# Mutating an antibody against Burkholderia ambifaria acylphosphatase

The starting design is an antibody Fv that sits across strands, loops and a neighboring helix of acylphosphatase from Burkholderia ambifaria.

Target sequence: MSRNELDERIETYYVRVRGVVQGVGFRHATVREAHALKLRGWVANLEDGSVEAMIQGPGAQIDRMLAWLRHGPPAARVTEVTFEERLIERRFDRFQQQ

Starting design: VH: QVQLQESGPGLVKPSETLSLTCTVSGFSVSDQISHWVRQAPGKGLEWLGVIDSVGNAYYNTPFTSRLTISVDTSKNQFSLKLSSVTAADTAVYYCARQPRRYFLHWGQGTLVTVSS VL: EIVLTQSPDFQSVTPKEKVTITCRASQSVSDRLHWYQQKPDQSPKLLIKHASTLHSGIPSRFSGSGSGTDFTLTINSLEAEDAATYYCQQMFGWPFTFGQGTKLEIK

Folding the sequences together gives this model.
């Protein structure tokens, strides 16, 4: 366990991103951004055309990720980002595309 | 503007189940983490538990066997059931919301007395 | 579980005086420590969030300091309306916990 985990509460958020967000490199870009922010979790496409993600990490990095998701990669047009904290004990060990 | 209001019986008999509902207006329970806290007369604040919008709950250790918190997003409500109550469970019960991970917004509280 | 110990439990104070209340955590809570004020027959009211950030609408005579394990709430010039019980709360780790409270009364 790293020193940052001892000094910072780890939080988990379920996120839904709507708009023109599939077929535009959104999930790939999300993985890159999560790695840069040292966040864990996953990102996936939903059948209704939206993107969902689970993001886990320190609150400051979560906030930065949420801000990034409002824009996404250049080809995306994000119209809505919703998020809700999830009270799960599981710790993800990486951030992966699904 | 945002309001939380506790409701339920003010008197509960020993060994029965204390049941309270928090009705929320001005926001959706699906956007928030929902908490219950209590305060025995003349005593400090005691955190009971928390629930997210999809039903994942965490209970304070002394209450894990007796406490159930639930959420009903269609009614914009969340609820507390505490089984097998004794006089020690007499308290003002507060519902509260956590708009982000930082602090609580509190309801007005409701006194529940456990007595024969 | 993270225990928060406040000091003092009770203090009788004169208006205009400076009041200091401490909260010590049994382990680091980073800056995830909040202060609430509770007047008789009322629900708690947020004063300070994240150890030192004054909540909107709270008078500037209130301030907070500290991080990790040692935290302080200061009232720089006590007003009569500040008679209340004060609680610290950590929201760093589950279960979330409160200090035992500090009651301030006016002499």
């Amino acid at each position: 366990m790293s020193r940052n985990e001892l000094d910072e509460r780890i939080e988990t958020y379920y996120v839904r991103v709507r708009g023109v967000v599939q077929g535009v490199g959104f999930r790939h870009a999300t993985v890159r951004e999560a790695h840069a922010l040292k966040l864990r979790g996953w990102v996936a496409n939903l059948e209704d055309g939206s993107v969902e993600a689970m993001i886990q990490g320190p609150g400051a990095q979560i906030d930065r990720m949420l801000a990034w998701l409002r824009h996404g990669p250049p080809a995306a047009r994000v119209t809505e980002v919703t998020f809700e904290e999830r009270l799960i004990e599981r710790r993800f060990d990486r951030f992966q595309q699904q | 503007q945002v309001q939380l209001q506790e409701s339920g019986p003010g008197l509960v008999k020993p060994s029965e189940t204390l049941s309270l509902t928090c009705t929320v207006s001005g926001f959706s329970v699906s956007d928030q983490i929902s908490h219950w806290v209590r305060q025995a007369p003349g005593k400090g604040l005691e955190w009971l538990g928390v629930i997210d919008s999809v039903g994942n709950a965490y209970y304070n250790t002394p209450f894990t066997s007796r406490l159930t918190i639930s959420v009903d997003t269609s009614k914009n409500q969340f609820s507390l059931k505490l089984s097998s109550v004794t006089a020690a469970d007499t308290a003002v019960y507060y519902c509260a919301r956590q708009p982000r991970r930082y602090f609580l917004h509190w309801g007005q509280g409701t006194l529940v007395t456990v007595s024969s | 579980e993270i225990v928060l110990t406040q000091s003092p439990d009770f203090q009788s104070v004169t208006p205009k005086e400076k009041v200091t209340i401490t909260c010590r955590a049994s382990q680091s809570v980073s800056d995830r420590l909040h202060w609430y004020q509770q007047k008789p027959d009322q629900s708690p009211k947020l004063l300070i969030k994240h150890a030192s950030t004054l909540h909107s609408g709270i008078p500037s005579r209130f301030s907070g300091s500290g991080s990790g394990t040692d935290f302080t709430l200061t009232i720089n010039s006590l007003e009569a309306e500040d008679a209340a019980t004060y609680y610290c709360q950590q929201m760093f780790g589950w279960p979330f916990t409160f200090g035992q409270g500090t009651k301030l009364e006016i002499k």

Antibody residues carry H: (heavy chain) or L: (light chain), and target residues have no prefix. Numbering is sequential along each chain.

CDR-H2, H:Ile33 and L:Trp94 surround the target's Leu87. In CDR-H3, H:Arg100 forms a salt bridge with Asp63, and H:Arg101 with both Asp63 and Glu11. CDR-L3 covers Asp7 through Arg9.

All structures and outcomes here are computed, so they are plausible estimates rather than measurements. Each mutant is made from and compared with the template, the best design so far.

## H:Ile51→Tyr / H:Asn56→Ile

Problem: What do an aromatic ring and a branched hydrocarbon do in CDR-H2?

Solution: Predicted affinity falls sharply. In the template, H:Ile51 grazes Leu87 and H:Asn56 rests against it. The mutant cannot be placed reliably, so its contacts are unknown, but tyrosine's bulk may distort the loop. The template stays.

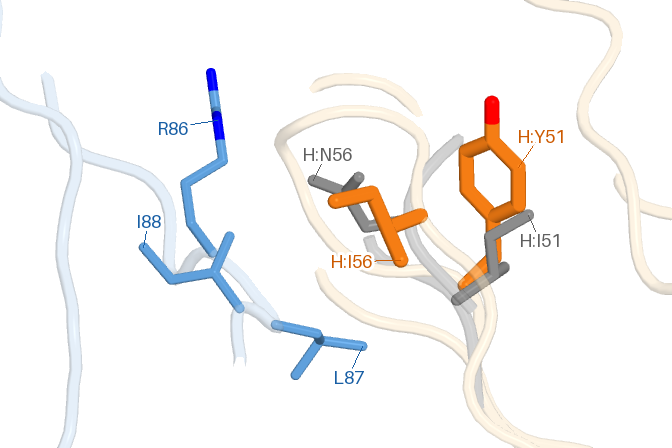
H:Ile51→Tyr / H:Asn56→Ile is overlaid on the template's pose, with old side chains gray, new ones orange, and target Arg86, Leu87 and Ile88 blue. Throughout, dashed lines are the polar contacts of just the one model drawn; the description keeps to bonds found in a majority of the models.

## H:Ile33→Leu / L:Thr53→Glu / L:Met91→Ser / L:Phe92→Asn

Problem: How does this set, which makes CDR-L3 more polar, fare?

Solution: The mutant is expected to be a much weaker binder and is dropped. H:Ile33 originally touches Glu85 and Leu87, while L:Phe92 covers Asp7, Glu8 and Arg9. Losing that ring could be costly, though four mutations and no dependable pose leave the cause open.

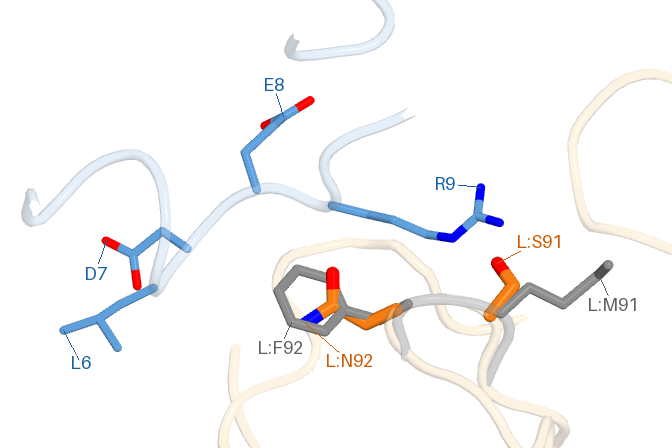
L:Met91→Ser / L:Phe92→Asn is overlaid on the template's pose beside Asp7, Glu8 and Arg9.

## H:Ile33→Val / H:Ser53→Glu / H:Arg101→Ile / L:Ser28→Arg

Problem: What follows from trimming one side chain and changing three charges?

Solution: The combination is computed to be highly unfavorable, yields no trustworthy pose and is discarded. Isoleucine cannot reproduce H:Arg101's salt bridges to Glu11 and Asp63. Glutamate might also repel Glu84, the hydrogen-bond partner of H:Ser53.

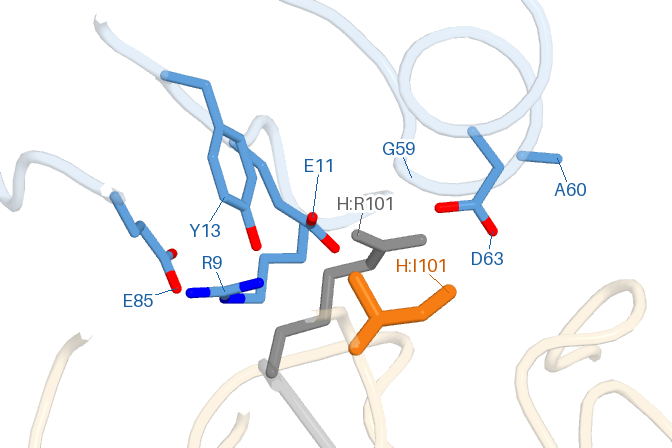
H:Arg101→Ile is shown with Glu11, Gly59 and Asp63.

## H:Asp31→Gln / L:Arg32→Tyr / L:Phe92→Tyr / L:Gly93→Arg

Problem: How does a set with two new light-chain tyrosines compare?

Solution: Predicted affinity rises, and this mutant becomes the template. L:Tyr32 trades a salt bridge with Glu11 for a hydrogen bond and lies against Arg9. L:Tyr92 keeps the ring's packing and adds hydrogen bonds to Asp7's backbone and, through its own backbone, to Arg9. H:Gln31 makes no lasting contact and L:Arg93 only brushes Arg9, so the tyrosines are the likelier contributors, though neither is tested alone.

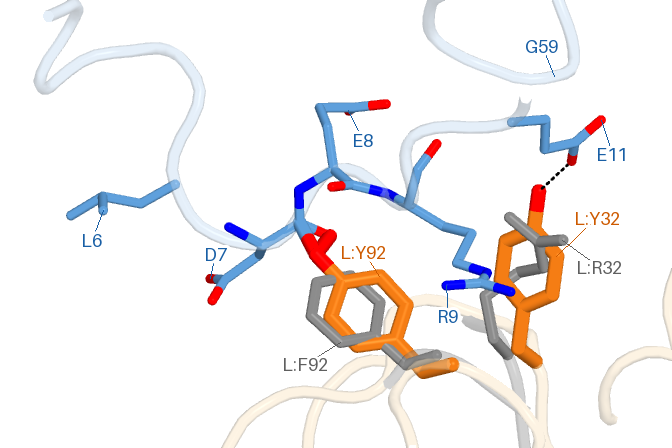
L:Arg32→Tyr / L:Phe92→Tyr is shown with Asp7, Arg9 and Glu11.

## H:Asn56→Ile / H:Gln98→Lys

Problem: What happens with a hydrocarbon near Leu87 and a positive charge near Glu85?

Solution: Predicted affinity holds about level, so the template stays. H:Ile56 reaches Ile88 as well as Leu87, and H:Lys98 turns a hydrogen bond with Glu85 into a salt bridge. Losses elsewhere, including H:Ile33's contact with Leu87, may offset these gains. Tolerance of H:Ile56 here casts suspicion on H:Tyr51 in the first mutant.

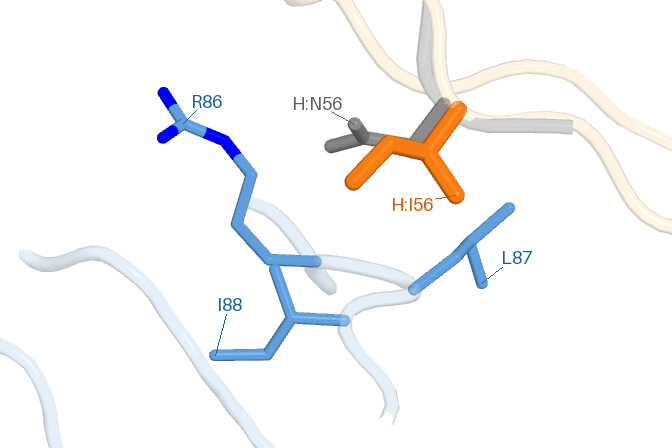
H:Asn56→Ile is shown with Arg86, Leu87 and Ile88.

## H:Ile51→Trp / H:Ser53→Gln

Problem: How does CDR-H2 respond to two larger side chains?

Solution: The pair is predicted to diminish binding greatly and is dropped. No reliable pose shows whether glutamine preserves H:Ser53's hydrogen bond to Glu84. A bulky ring again replaces H:Ile51, which hardly contacts the target and may instead support the loop.

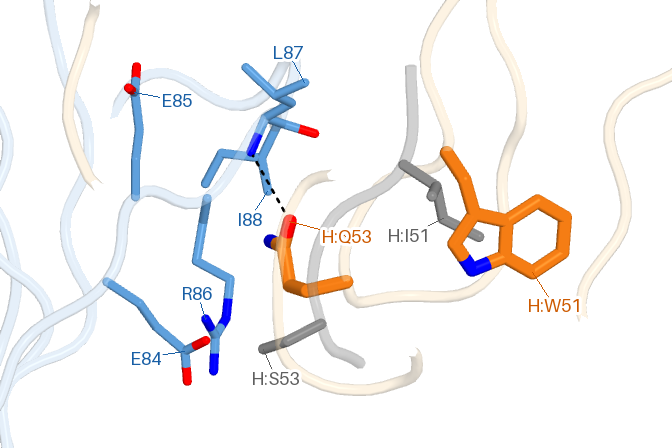
H:Ile51→Trp / H:Ser53→Gln appears beside Glu84 through Ile88.

## H:Ser30→Asp / H:Asn56→Pro

Problem: What do an acid in CDR-H1 and a proline in CDR-H2 bring?

Solution: A far weaker binder is expected, with no credible pose, and the template stands. H:Ser30 skims Glu84, which could repel aspartate. Proline restricts the backbone and might bend the loop where H:Asn56 meets Leu87.

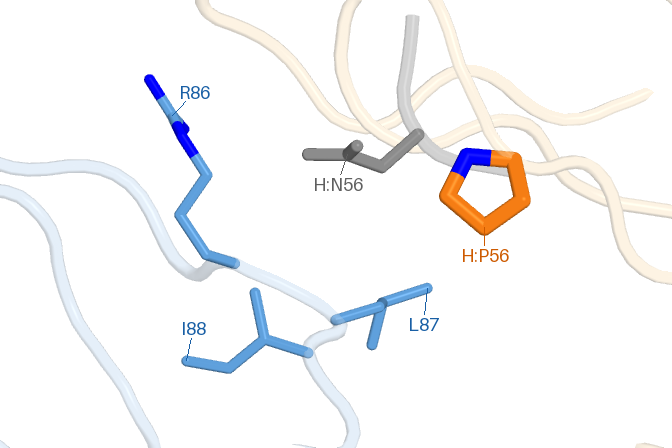
H:Asn56→Pro appears beside Arg86, Leu87 and Ile88.

## L:Met91→His / L:Arg93→Asn

Problem: What comes of replacing two residues that lightly touch Arg9?

Solution: The change is computed to be roughly neutral and is not kept. L:His91 gains a hydrogen bond from its backbone to Arg9, while L:Asn93 remains peripheral. L:Tyr92 loses its packing against Arg9, perhaps cancelling the gain.

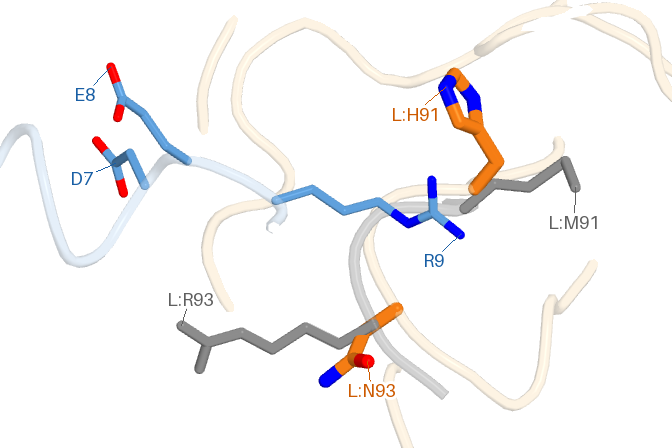
L:Met91→His / L:Arg93→Asn is shown with Asp7, Glu8 and Arg9.

## H:Ile33→Leu / L:Trp94→Tyr

Problem: How do two conservative swaps around Leu87 fare?

Solution: Together they are predicted to boost binding, and both enter the template. H:Leu33 retains contact with Glu85 and Leu87, possibly with a better fit. L:Tyr94 still lies against Leu87 and adds a hydrogen bond to Arg9, although H:Gln98 loses its bond to Glu85. The credit cannot be divided.

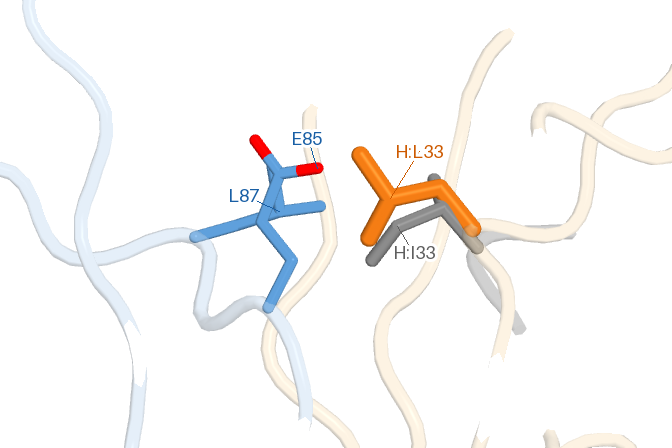
H:Ile33→Leu is shown with Glu85 and Leu87.

## H:Arg101→His / H:Phe103→Leu

Problem: What happens when two CDR-H3 side chains shrink?

Solution: Predicted affinity scarcely moves, and the template stays. H:His101 touches and hydrogen-bonds to Glu11 but gives up both salt bridges. Relief of repulsion from Arg3 and a regained bond between L:Tyr32 and Glu11 may compensate. Neither residue at H:103 steadily contacts the target.

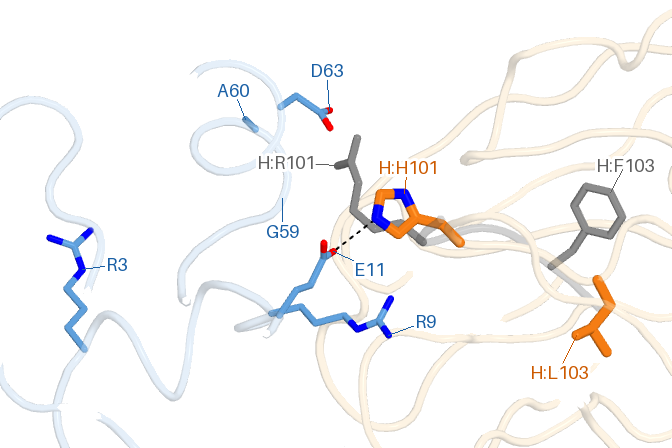
H:Arg101→His / H:Phe103→Leu appears with Arg3, Glu11 and Asp63.

## H:Ser30→His / H:Leu33→Lys / L:Tyr32→Ala / L:Tyr92→Lys

Problem: What results from changing four contact residues, two to lysine?

Solution: Predicted affinity falls steeply, and the mutant, which has no dependable pose, is dropped. It removes rings that contact Arg3, Arg9 and Asp7, puts a charge where H:Leu33 meets hydrophobic Leu87, and enlarges a neighbor of Glu84. Any of these could contribute.

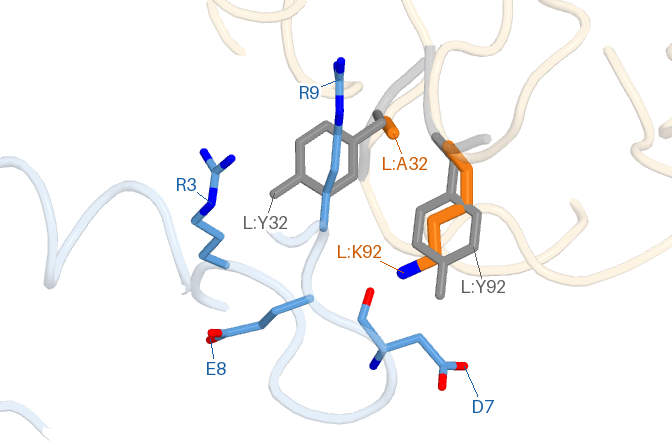
L:Tyr32→Ala / L:Tyr92→Lys is overlaid on the template's pose near Arg3, Asp7 and Arg9.

## H:Val29→Ile / L:Tyr92→Phe

Problem: What is the effect of adding one carbon and removing one hydroxyl?

Solution: The mutant is expected to bind about equally well, leaving the template in place. L:Phe92 loses the hydrogen bond to Asp7's backbone and shifts its packing to Glu8 and Arg9, suggesting that the hydroxyl is dispensable. Position H:29 has no steady contact either way.

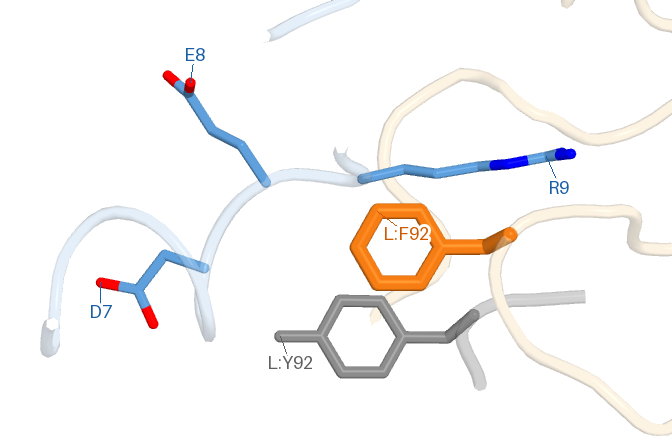
L:Tyr92→Phe is shown with Asp7, Glu8 and Arg9.

## H:Tyr58→Ile / L:Tyr94→Trp

Problem: How does replacing two tyrosines, one with the original tryptophan, turn out?

Solution: The pair is computed to be favorable and is carried forward. H:Ile58 packs against Leu87, whereas tyrosine has no lasting target contact. L:Trp94 keeps touching Leu87 but forfeits the hydrogen bond to Arg9. Fuller hydrophobic enclosure of Leu87 may explain the gain, as may H:Arg101 no longer lying close to Arg3.

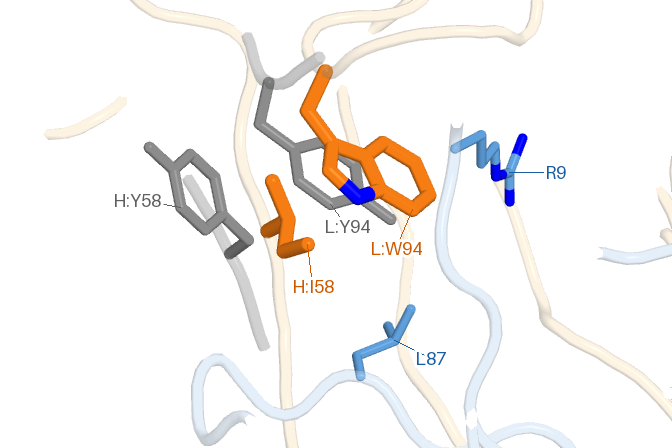
H:Tyr58→Ile / L:Tyr94→Trp is shown with Arg9 and Leu87.

## H:Asp52→Pro / L:Tyr92→Arg

Problem: What follows from replacing two partners of the target's backbone?

Solution: These mutations are predicted to diminish binding severely and are discarded. Proline lacks the side-chain group for H:Asp52's hydrogen bond to Leu87's backbone. Arginine replaces the ring covering Asp7 through Arg9 and might repel Arg9. Without a reliable pose, both explanations are tentative.

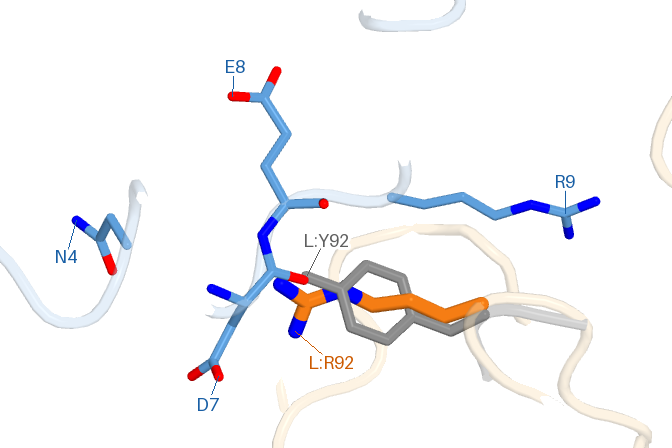
L:Tyr92→Arg is overlaid on the template's pose near Asp7, Glu8 and Arg9.

## H:Val54→Phe / H:Arg100→Tyr

Problem: What do two more aromatic rings do in the heavy chain?

Solution: A weaker binder is expected, so the template stays. H:Phe54 contacts Arg86 as valine does. H:Tyr100 packs against Tyr13 and adds Phe83, but loses the hydrogen bond to Tyr13 and exchanges the Asp63 salt bridge for a hydrogen bond. Charge pairing may matter more here than extra packing.

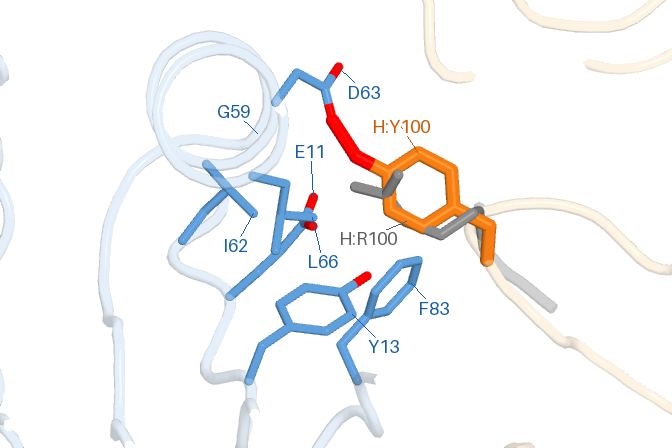
H:Arg100→Tyr is shown with Tyr13, Asp63 and Phe83.

## The final design and what the target wants

The best design overall: VH: QVQLQESGPGLVKPSETLSLTCTVSGFSVSQQLSHWVRQAPGKGLEWLGVIDSVGNAIYNTPFTSRLTISVDTSKNQFSLKLSSVTAADTAVYYCARQPRRYFLHWGQGTLVTVSS VL: EIVLTQSPDFQSVTPKEKVTITCRASQSVSDYLHWYQQKPDQSPKLLIKHASTLHSGIPSRFSGSGSGTDFTLTINSLEAEDAATYYCQQMYRWPFTFGQGTKLEIK

It carries H:Asp31→Gln / H:Ile33→Leu / H:Tyr58→Ile / L:Arg32→Tyr / L:Phe92→Tyr / L:Gly93→Arg. It is expected to be a much stronger binder than the start, with moderate confidence in the modelled interface.

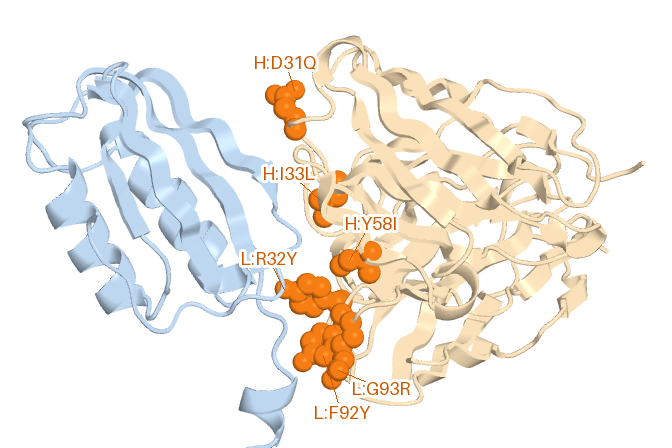
The final complex shows the target in pale blue, the antibody in pale orange, and side chains that differ from the start as orange spheres.

The predictions favor a hydrophobic enclosure for Leu87, built from H:Leu33, H:Val50, H:Ile58 and an aromatic at L:94, with H:Asp52 bonding to Leu87's backbone and H:Ser53 to Glu84. Along Asp7 through Glu11, they favor tyrosine at L:32 and tyrosine or phenylalanine at L:92. Near acidic Asp63 and Glu11, they favor arginine at H:100 and accept arginine or histidine at H:101.

Because every mutant combines mutations, the warnings are inferences. The predictions argue against bulky aromatics at H:51, proline at H:52 or H:56, acids near Glu84, lysine at H:33, hydrophobic replacements for the arginines at H:100 and H:101, and loss of the ring at L:92.